Interviewer: The target is a DUF4864 domain-containing protein from Rhodobacterales.

Target sequence: MPATRPTRPARRRRDRLRPGLRLAAALALALAPAAPFPAAQAQEAGQGADLRAAIEGQLEAFLAGDVEAAWGFASPDIQGLFGSPENFGRMVRQGYPMVWAPAEWRFGELAPETTPGGPRLRQSVILRDASGALWIADYCMMPMEGGWRIDGVTLRKPESTGV

Starting minibinder: DELIRMIDYLRETLTRQLDALMAIREAEEDDDGDEDPEEARRRREDEDEERAAFFMGPINLLLELRRLKRALERQ

Here is the predicted structure of the unmutated complex.
């Protein structure tokens, strides 16, 4: 008879609800500021949603084994570097396994970036790989006539591995 | 002119090195059939992290060299 264990901590449910609390706090901050550039903020919000959809589309294509779909999200420079969807897929599988088969991902900071090829947007993505390790992938996003393309990915480890 | 030729030389050299590395890793994948599955998985995870670091440098440099060449050609 398990009688004297006062160990019904419902903390697992509270931990699962934490993402909703974070989103609510972020929305409150977004509504509070008297931002001096609403046009720039609206432009970044629209561009941000479109470019993140491209990143998610590629990640989902890799998870589905659809290398040709994933290839379609790559910029012309990346496509020219690897020459074919097959070679692109081999490179990602071997060199970027956390992108090839992410266990989960979450978007981070979005910022403008100037490159020799012109203006880009850099979208940080926190990736968990199949072993549970965390990575930060900085996606260099290139605007094109048909939508956003991924023009480079730079990987780094998170500085803090705390809780 | 000379800068563009140096860029092209570096691109060719890095591309050959990257192709060789990919071929080596593909041969290693084909040859792992006798290993203990759990030890093979742990070793592969460590190697994957190292490969991610060693692939990223050459690939990013190749992309930067393509961008730089294009910018120089526009002047």
């Amino acid at each position: 008879m398990p009688a004297t264990r006062p160990t019904r901590p419902a903390r697992r449910r509270r931990d699962r609800l934490r993402p909703g609390l974070r989103l609510a706090a972020a929305l409150a901050l977004a509504l509070a500021p008297a931002a001096p550039f609403p046009a720039a903020q609206a432009q970044e919000a629209g561009q941000g949603a479109d470019l993140r959809a491209a990143i998610e589309g590629q990640l989902e294509a890799f998870l589905a084994g659809d290398v040709e779909a994933a290839w379609g999200f790559a910029s012309p420079d990346i496509q020219g570097l690897f020459g074919s969807p097959e070679n692109f897929g081999r490179m990602v599988r071997q060199g970027y396994p956390m992108v090839w088969a992410p266990a989960e991902w979450r978007f981070g900071e979005l910022a403008p970036e100037t490159t020799p090829g012109g203006p880009r947007l850099r979208q940080s993505v926190i990736l968990r790989d199949a072993s549970g390790a965390l990575w930060i992938a900085d996606y260099c996003m290139m605007p094109m006539e048909g939508g956003w393309r991924i023009d480079g990915v730079t990987l780094r480890k998170p500085e803090s591995t705390g809780v | 002119d000379e800068l563009i030729r140096m860029i092209d030389y570096l691109r060719e050299t890095l591309t050959r090195q990257l192709d060789a590395l990919m071929a080596i890793r593909e041969a290693e994948e084909d040859d792992d059939g006798d290993e203990d599955p759990e030890e093979a998985r742990r070793r592969r995870e460590d190697e994957d992290e190292e490969r991610a670091a060693f692939f990223m440098g050459p690939i990013n440099l190749l992309l930067e060299l393509r961008r730089l060449k294009r910018a120089l050609e526009r002047q």

Designer: Every structure and binding outcome here is computed rather than measured.

Interviewer: The first candidate is L18Q/A52V/R67E/R70K. On the binder, L18 has no steady contact, A52 grazes the target's G95 and L155, and R67 and R70 form salt bridges with its D151 and D77, respectively. What is your verdict?

Designer: Unfavourable; predicted binding drops sharply, and no reliable pose emerges. R67E plausibly puts like charges together at D151, but four simultaneous replacements leave the cause open. The starting design remains the baseline.

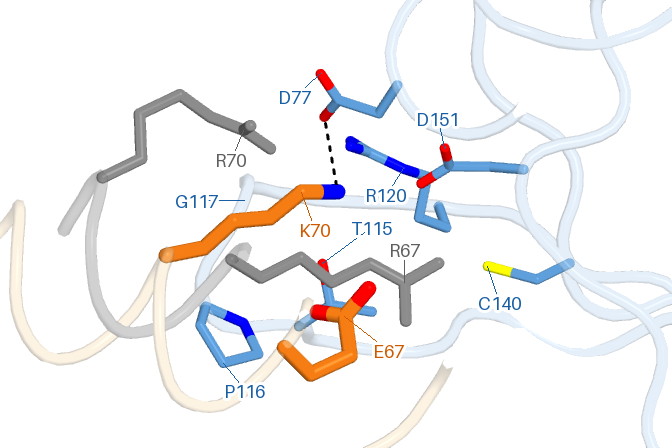
R67E and R70K near target D77 and D151, with old side chains gray, new ones orange and target residues blue. Each close-up shows one of several predicted models, with close polar atoms joined by dashes; a bond that most other predictions lack is treated as absent in the text.

Interviewer: In the binder's second helix, D48 rests against target P97. Would D48->N be worth keeping?

Designer: Yes, predicted binding improves, and this becomes the baseline. N48 keeps P97 and hydrogen bonds to target D129, while binder N60 gains a hydrogen bond to T154. The likely benefit is trading a negative charge near D129 for a similarly sized hydrogen-bond donor.

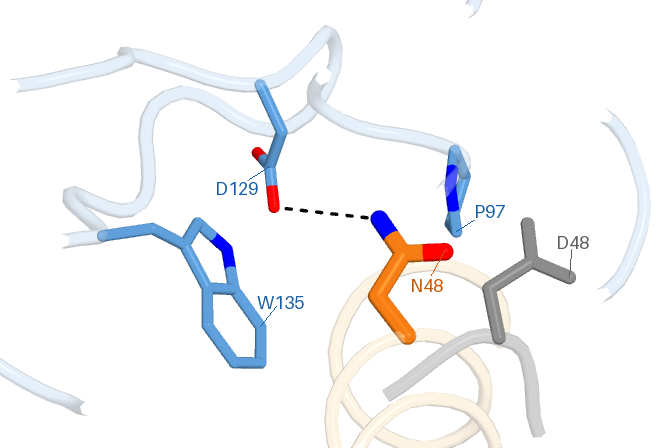
D48->N with target P97, D129 and W135.

Interviewer: Next is R25Q/E49Q/N60Y/R66K. Binder R25 touches target Q94, E49 meets W135 and K157, N60 bonds to T154, and R66 lies against G80. Does the binder become less sticky?

Designer: Yes, far less in the prediction, with no dependable placement. Four contacting residues change together, so none can be singled out. The baseline stays.

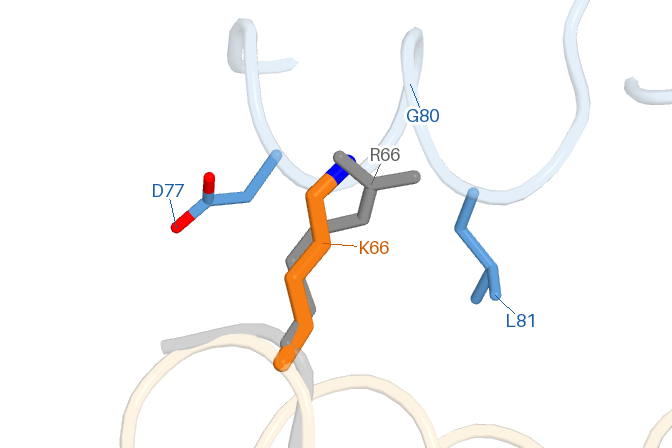
R66->K, overlaid on the earlier pose, with target D77, G80 and L81.

Interviewer: What about R66->Y alone, at that contact with target G80?

Designer: Unfavourable; computed binding falls steeply and the pose becomes uncertain, so we drop it. A rigid, neutral ring probably cannot substitute for a flexible positive side chain near the acidic D77.

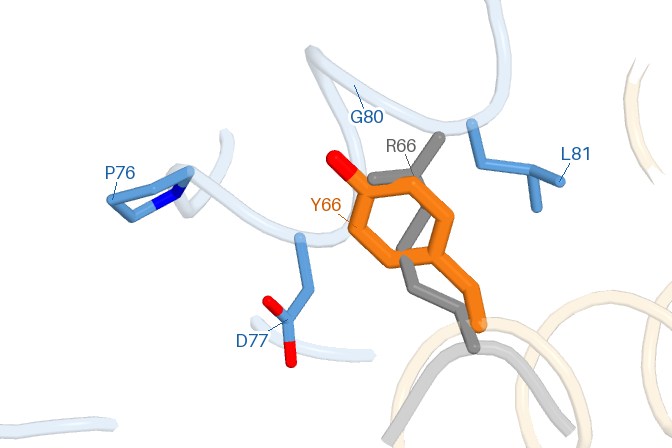
R66->Y with target D77, G80 and L81.

Interviewer: Binder R51 leans on target Q94. Is R51->Y worth adopting?

Designer: Not especially; predicted binding barely changes, and the baseline stands. Y51 finds no steady partner. Binder R25 gains a hydrogen bond to the Q94 backbone while N60 loses its bond to T154. The arginine at 51 appears dispensable.

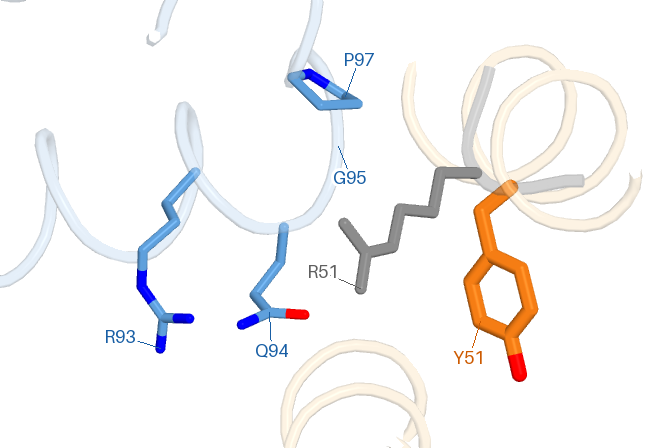
R51->Y with target Q94, G95 and P97.

Interviewer: Binder L63 sits against target D77, I78 and L81. Does L63->K make it less sticky?

Designer: Yes, much less by prediction, and no convincing pose remains, so L63 stays. Although D77 is nearby, lysine would probably bury a charge against the nonpolar I78 and L81, which suit leucine.

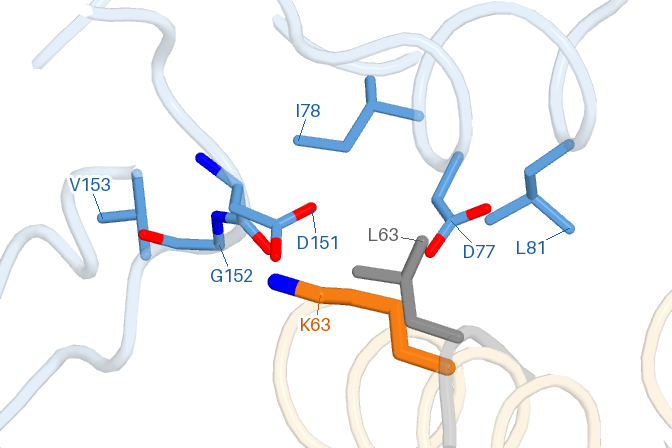
L63->K, overlaid on the earlier pose, with target D77, I78 and L81.

Interviewer: Binder E45 only brushes target S131 and A133. How do you judge E45->R?

Designer: Favourable; predicted binding goes up, and R45 joins N48 in the baseline. It now lies against A133. Its longer reach may help, though that modest contact does not fully explain the gain.

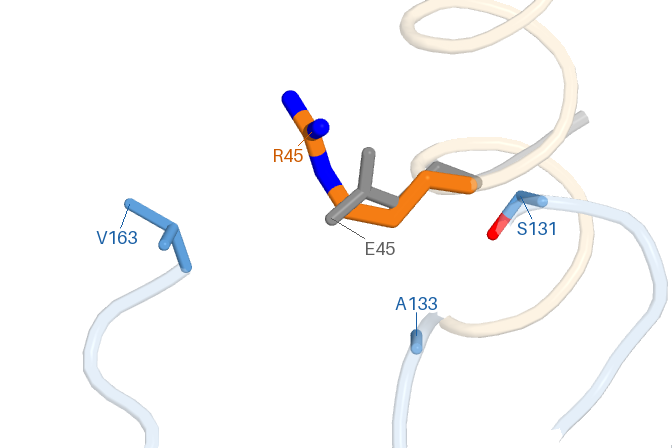
E45->R with target S131 and A133.

Interviewer: Binder M56 contacts the target strand at T154 and L155. Would you keep M56->N?

Designer: Not on its own; modelled binding hardly moves, so the baseline is unchanged. N56 retains those contacts and hydrogen bonds to Y96 and the backbone of V153 and L155. Binder N60 also bonds to the V153 backbone. The new bonds may only repay the cost of taking a polar group out of water.

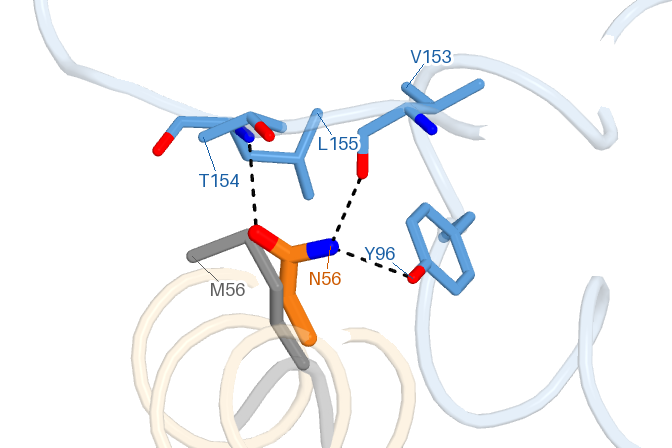
M56->N with target Y96, V153, T154 and L155.

Interviewer: Binder E49 rests on target W135 and forms a salt bridge with K157. Is E49->V less sticky?

Designer: No, it is predicted to be about equally sticky, and we retain E49. Valine keeps W135 but loses the salt bridge, suggesting that this charge pair adds little.

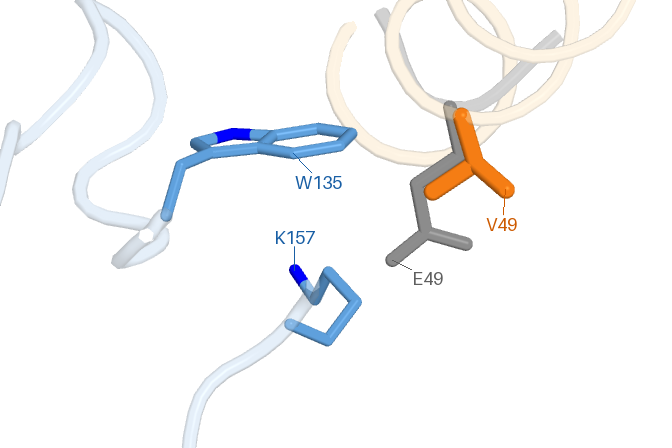
E49->V with target W135 and K157.

Interviewer: Binder R67 pairs with both target D77 and D151, and bonds to the D151 backbone. Your verdict on R67->F?

Designer: Unfavourable; expected binding goes down a long way, and R67 stays. The ring meets P116 and G117 instead, while binder L63 loses D77 and R66 loses G80. Nonpolar contact apparently cannot replace a positive charge shared by two aspartates.

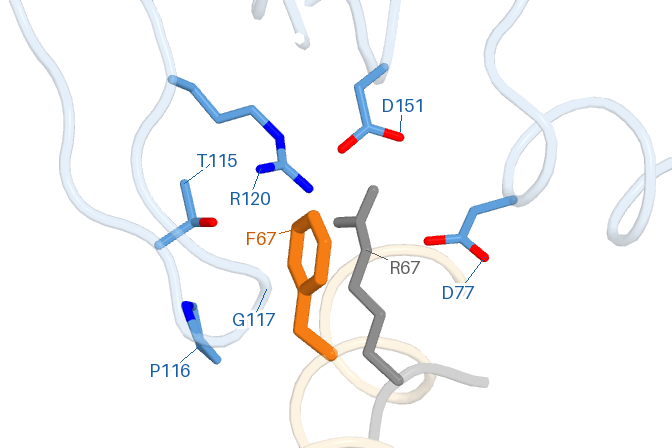
R67->F with target D77, P116, G117 and D151.

Interviewer: In this baseline, binder R66 touches target G80 and forms a salt bridge with D77. Is R66->H worth keeping?

Designer: No, predicted binding declines. H66 touches D77, G80 and L81 and bonds to the D77 backbone, and binder D19 gains a salt bridge with R90. Histidine is shorter and mostly neutral, so losing the charge pair with D77 probably outweighs these additions.

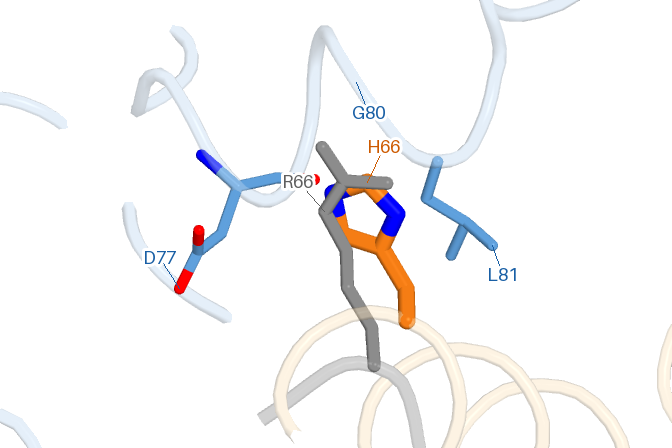
R66->H with target D77, G80 and L81.

Interviewer: On the binder's first helix, M22 nestles against target R90, M91 and Q94. Does M22->G reduce stickiness?

Designer: Yes, greatly in the model, which cannot settle on a pose. Glycine removes the side chain covering that patch and may also loosen the helix. We leave it out.

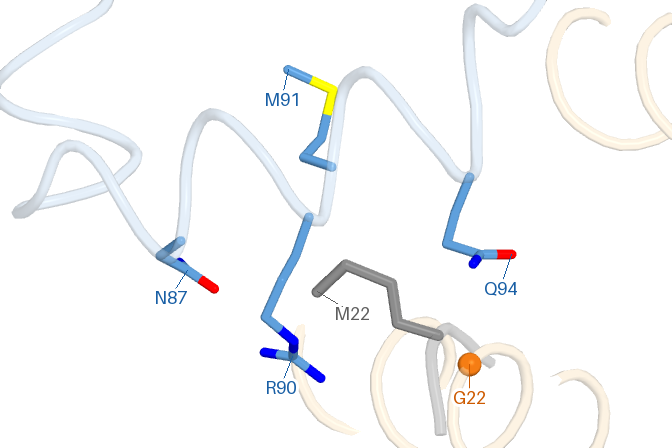
M22->G, overlaid on the earlier pose, with target R90, M91 and Q94.

Interviewer: Consider R41S/N48M/M56Y/R66L. Binder R41 touches target S131, N48 meets P97 and D129, M56 meets T154 and L155, and R66 meets D77 and G80. What is the verdict?

Designer: Unfavourable; predicted binding is far weaker, so the baseline holds. The pose shifts, and S41 and M48 have no steady partners. Y56 reaches G95, Y96 and L155, while L66 touches D77 without a salt bridge. Binder E29 loses R93 and Q94, and R70 approaches the like-charged R120. These polar changes may all contribute, but no replacement is isolated.

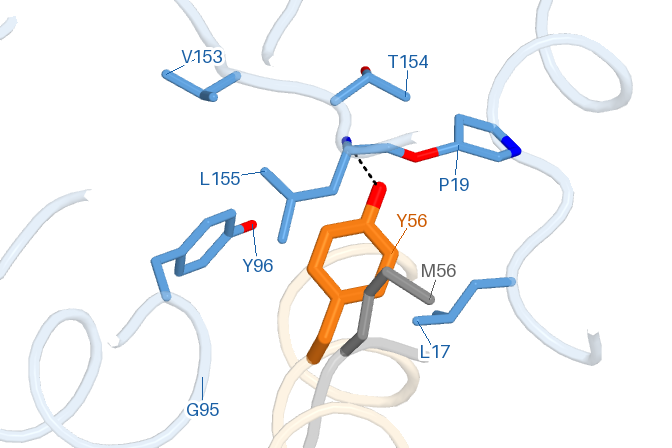
M56->Y, with the old binder overlaid on the new pose, near target G95, Y96 and L155.

Interviewer: Now E29Q/R45E/N60G/R66K. Binder E29 engages target R93 and Q94, R45 touches A133, N60 skims Y96, V153 and T154, and R66 pairs with D77. Worth adopting?

Designer: No, computed binding declines severely, with no trustworthy pose. The set undoes the helpful E45->R and removes E29's charge. Lysine keeps the charge at 66, but its own effect cannot be separated here.

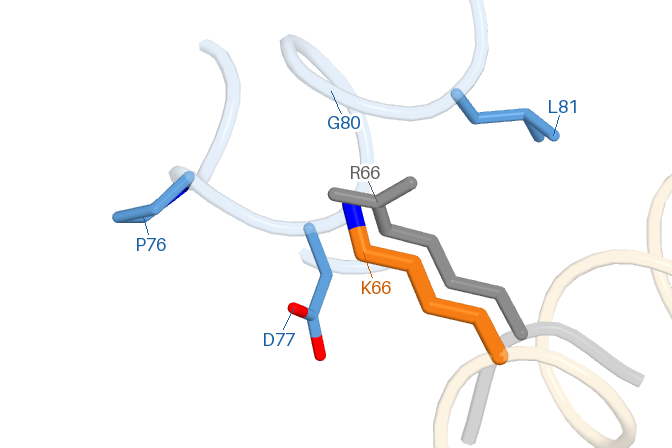
R66->K with target D77, G80 and L81.

Interviewer: Take D19E/M22V/R51V/M56N. Binder D19 has no steady partner, M22 covers target R90, M91 and Q94, R51 touches Q94, and M56 meets T154 and L155. Is this less sticky?

Designer: No, it is predicted to be stickier, and all four enter the baseline. E19 grazes N87 and M91, V22 keeps methionine's partners, and V51 settles against G95 and P97. N56 again bonds to Y96 and the strand backbone. Binder R25 gains hydrogen bonds to Q94, although R45 loses A133, F55 loses Q94 and I59 loses M91. Compact side chains may let the surfaces fit better. M56->N was neutral alone, so the gain presumably needs something from the others.

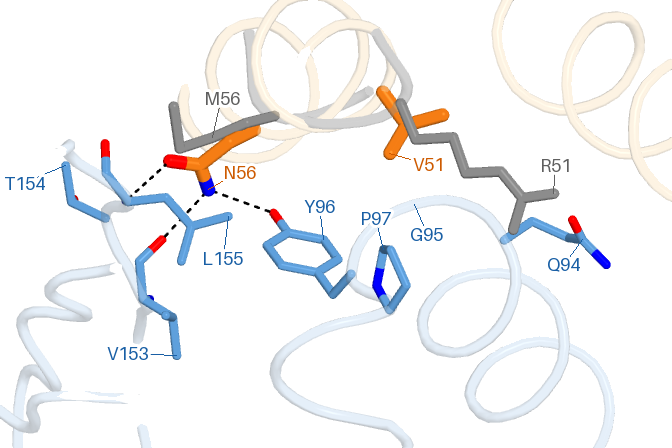
M56->N and R51->V with target G95, Y96, P97, V153 and L155.

Interviewer: On this baseline, binder R66 still meets target D77 and G80. How do you rate R66->Y here?

Designer: Unfavourable; predicted binding drops heavily, and R66 stays. This time there is a pose, with tyrosine against D77, G80 and L81, but the salt bridge is gone. As with histidine, ring contacts seem a poor exchange for arginine's charge and flexibility.

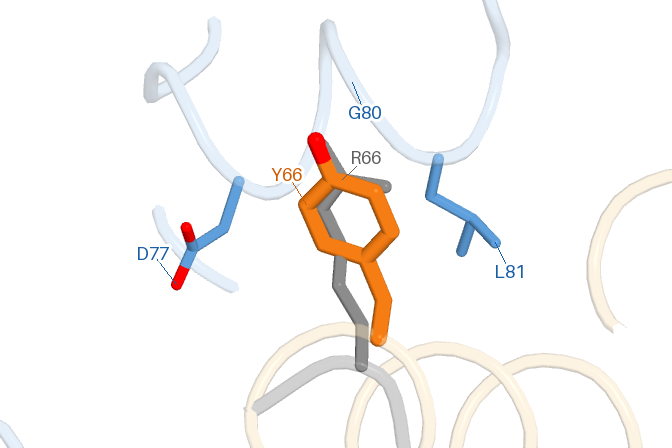
R66->Y with target D77, G80 and L81.

Interviewer: Binder E49 still engages target W135 and K157. Would E49->V be worth keeping in this setting?

Designer: Not especially; expected binding is essentially flat, so we leave it out. V49 holds W135, and binder F55 regains Q94. Again, the K157 salt bridge looks optional.

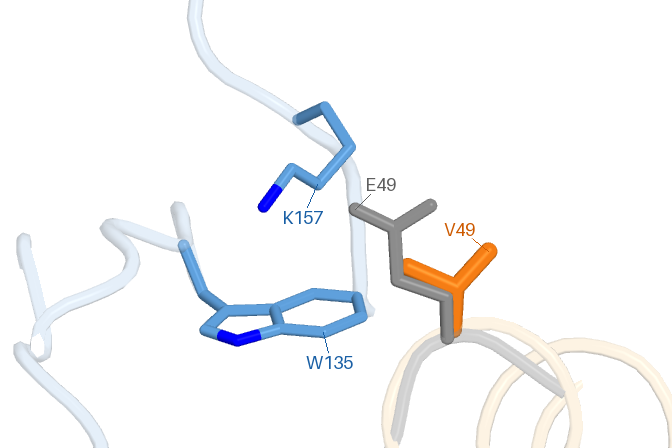
E49->V with target W135 and K157.

Interviewer: Binder F55 lies over target G95. Does F55->K make it less sticky?

Designer: Yes, far less according to the prediction, and the binder has no clear placement. Glycine leaves the target's backbone exposed, and a flat ring probably covers it better than a flexible, charged lysine. F55 stays.

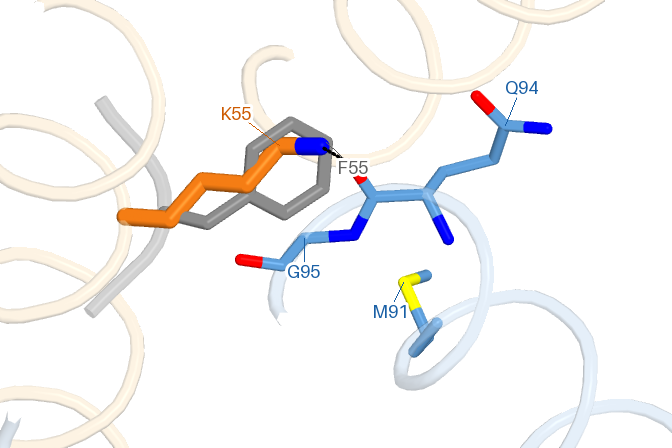
F55->K with target M91, Q94 and G95.

Interviewer: Which design comes out best overall?

Designer: The one carrying D19E/M22V/E45R/D48N/R51V/M56N. Its predicted binding is far better than the starting design's, and its interface is modelled with confidence.

Final sequence: DELIRMIDYLRETLTRQLEALVAIREAEEDDDGDEDPEEARRRRRDENEEVAAFFNGPINLLLELRRLKRALERQ

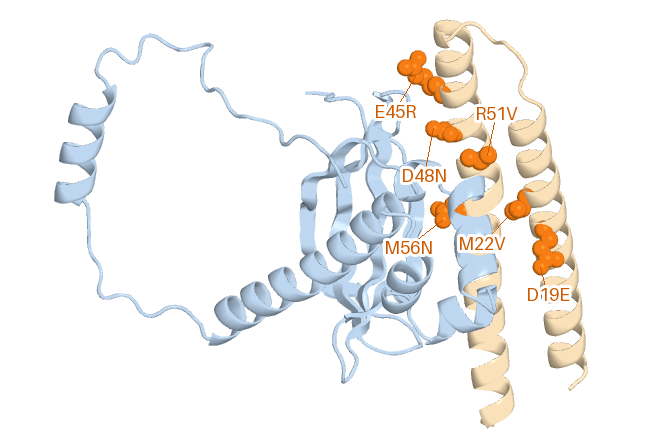
The final complex, with the target pale blue, the binder pale orange and side chains that differ from the start as orange spheres.

Interviewer: What does this target want from a binder?

Designer: The predictions favour arginines at binder 66 and 67, facing target D77 and D151, with R70 also pairing with D77. They favour nonpolar side chains beside that charged patch: L63 against I78 and L81, F55 over G95, and methionine or valine at 22 against M91. Binder I59 and L62 cover F82 and L81, and E26 and E29 pair with R90 and R93, though none of those four is tested alone.

Near target D129, asparagine is preferred to aspartate at binder 48, and arginine is preferred to glutamate at 45. Positions 49, 51 and 56 look more tolerant, with V51 and N56 fitting well in the best combination. The predictions argue against rings at 66 or 67, lysine at 55 or 63, and glycine at 22.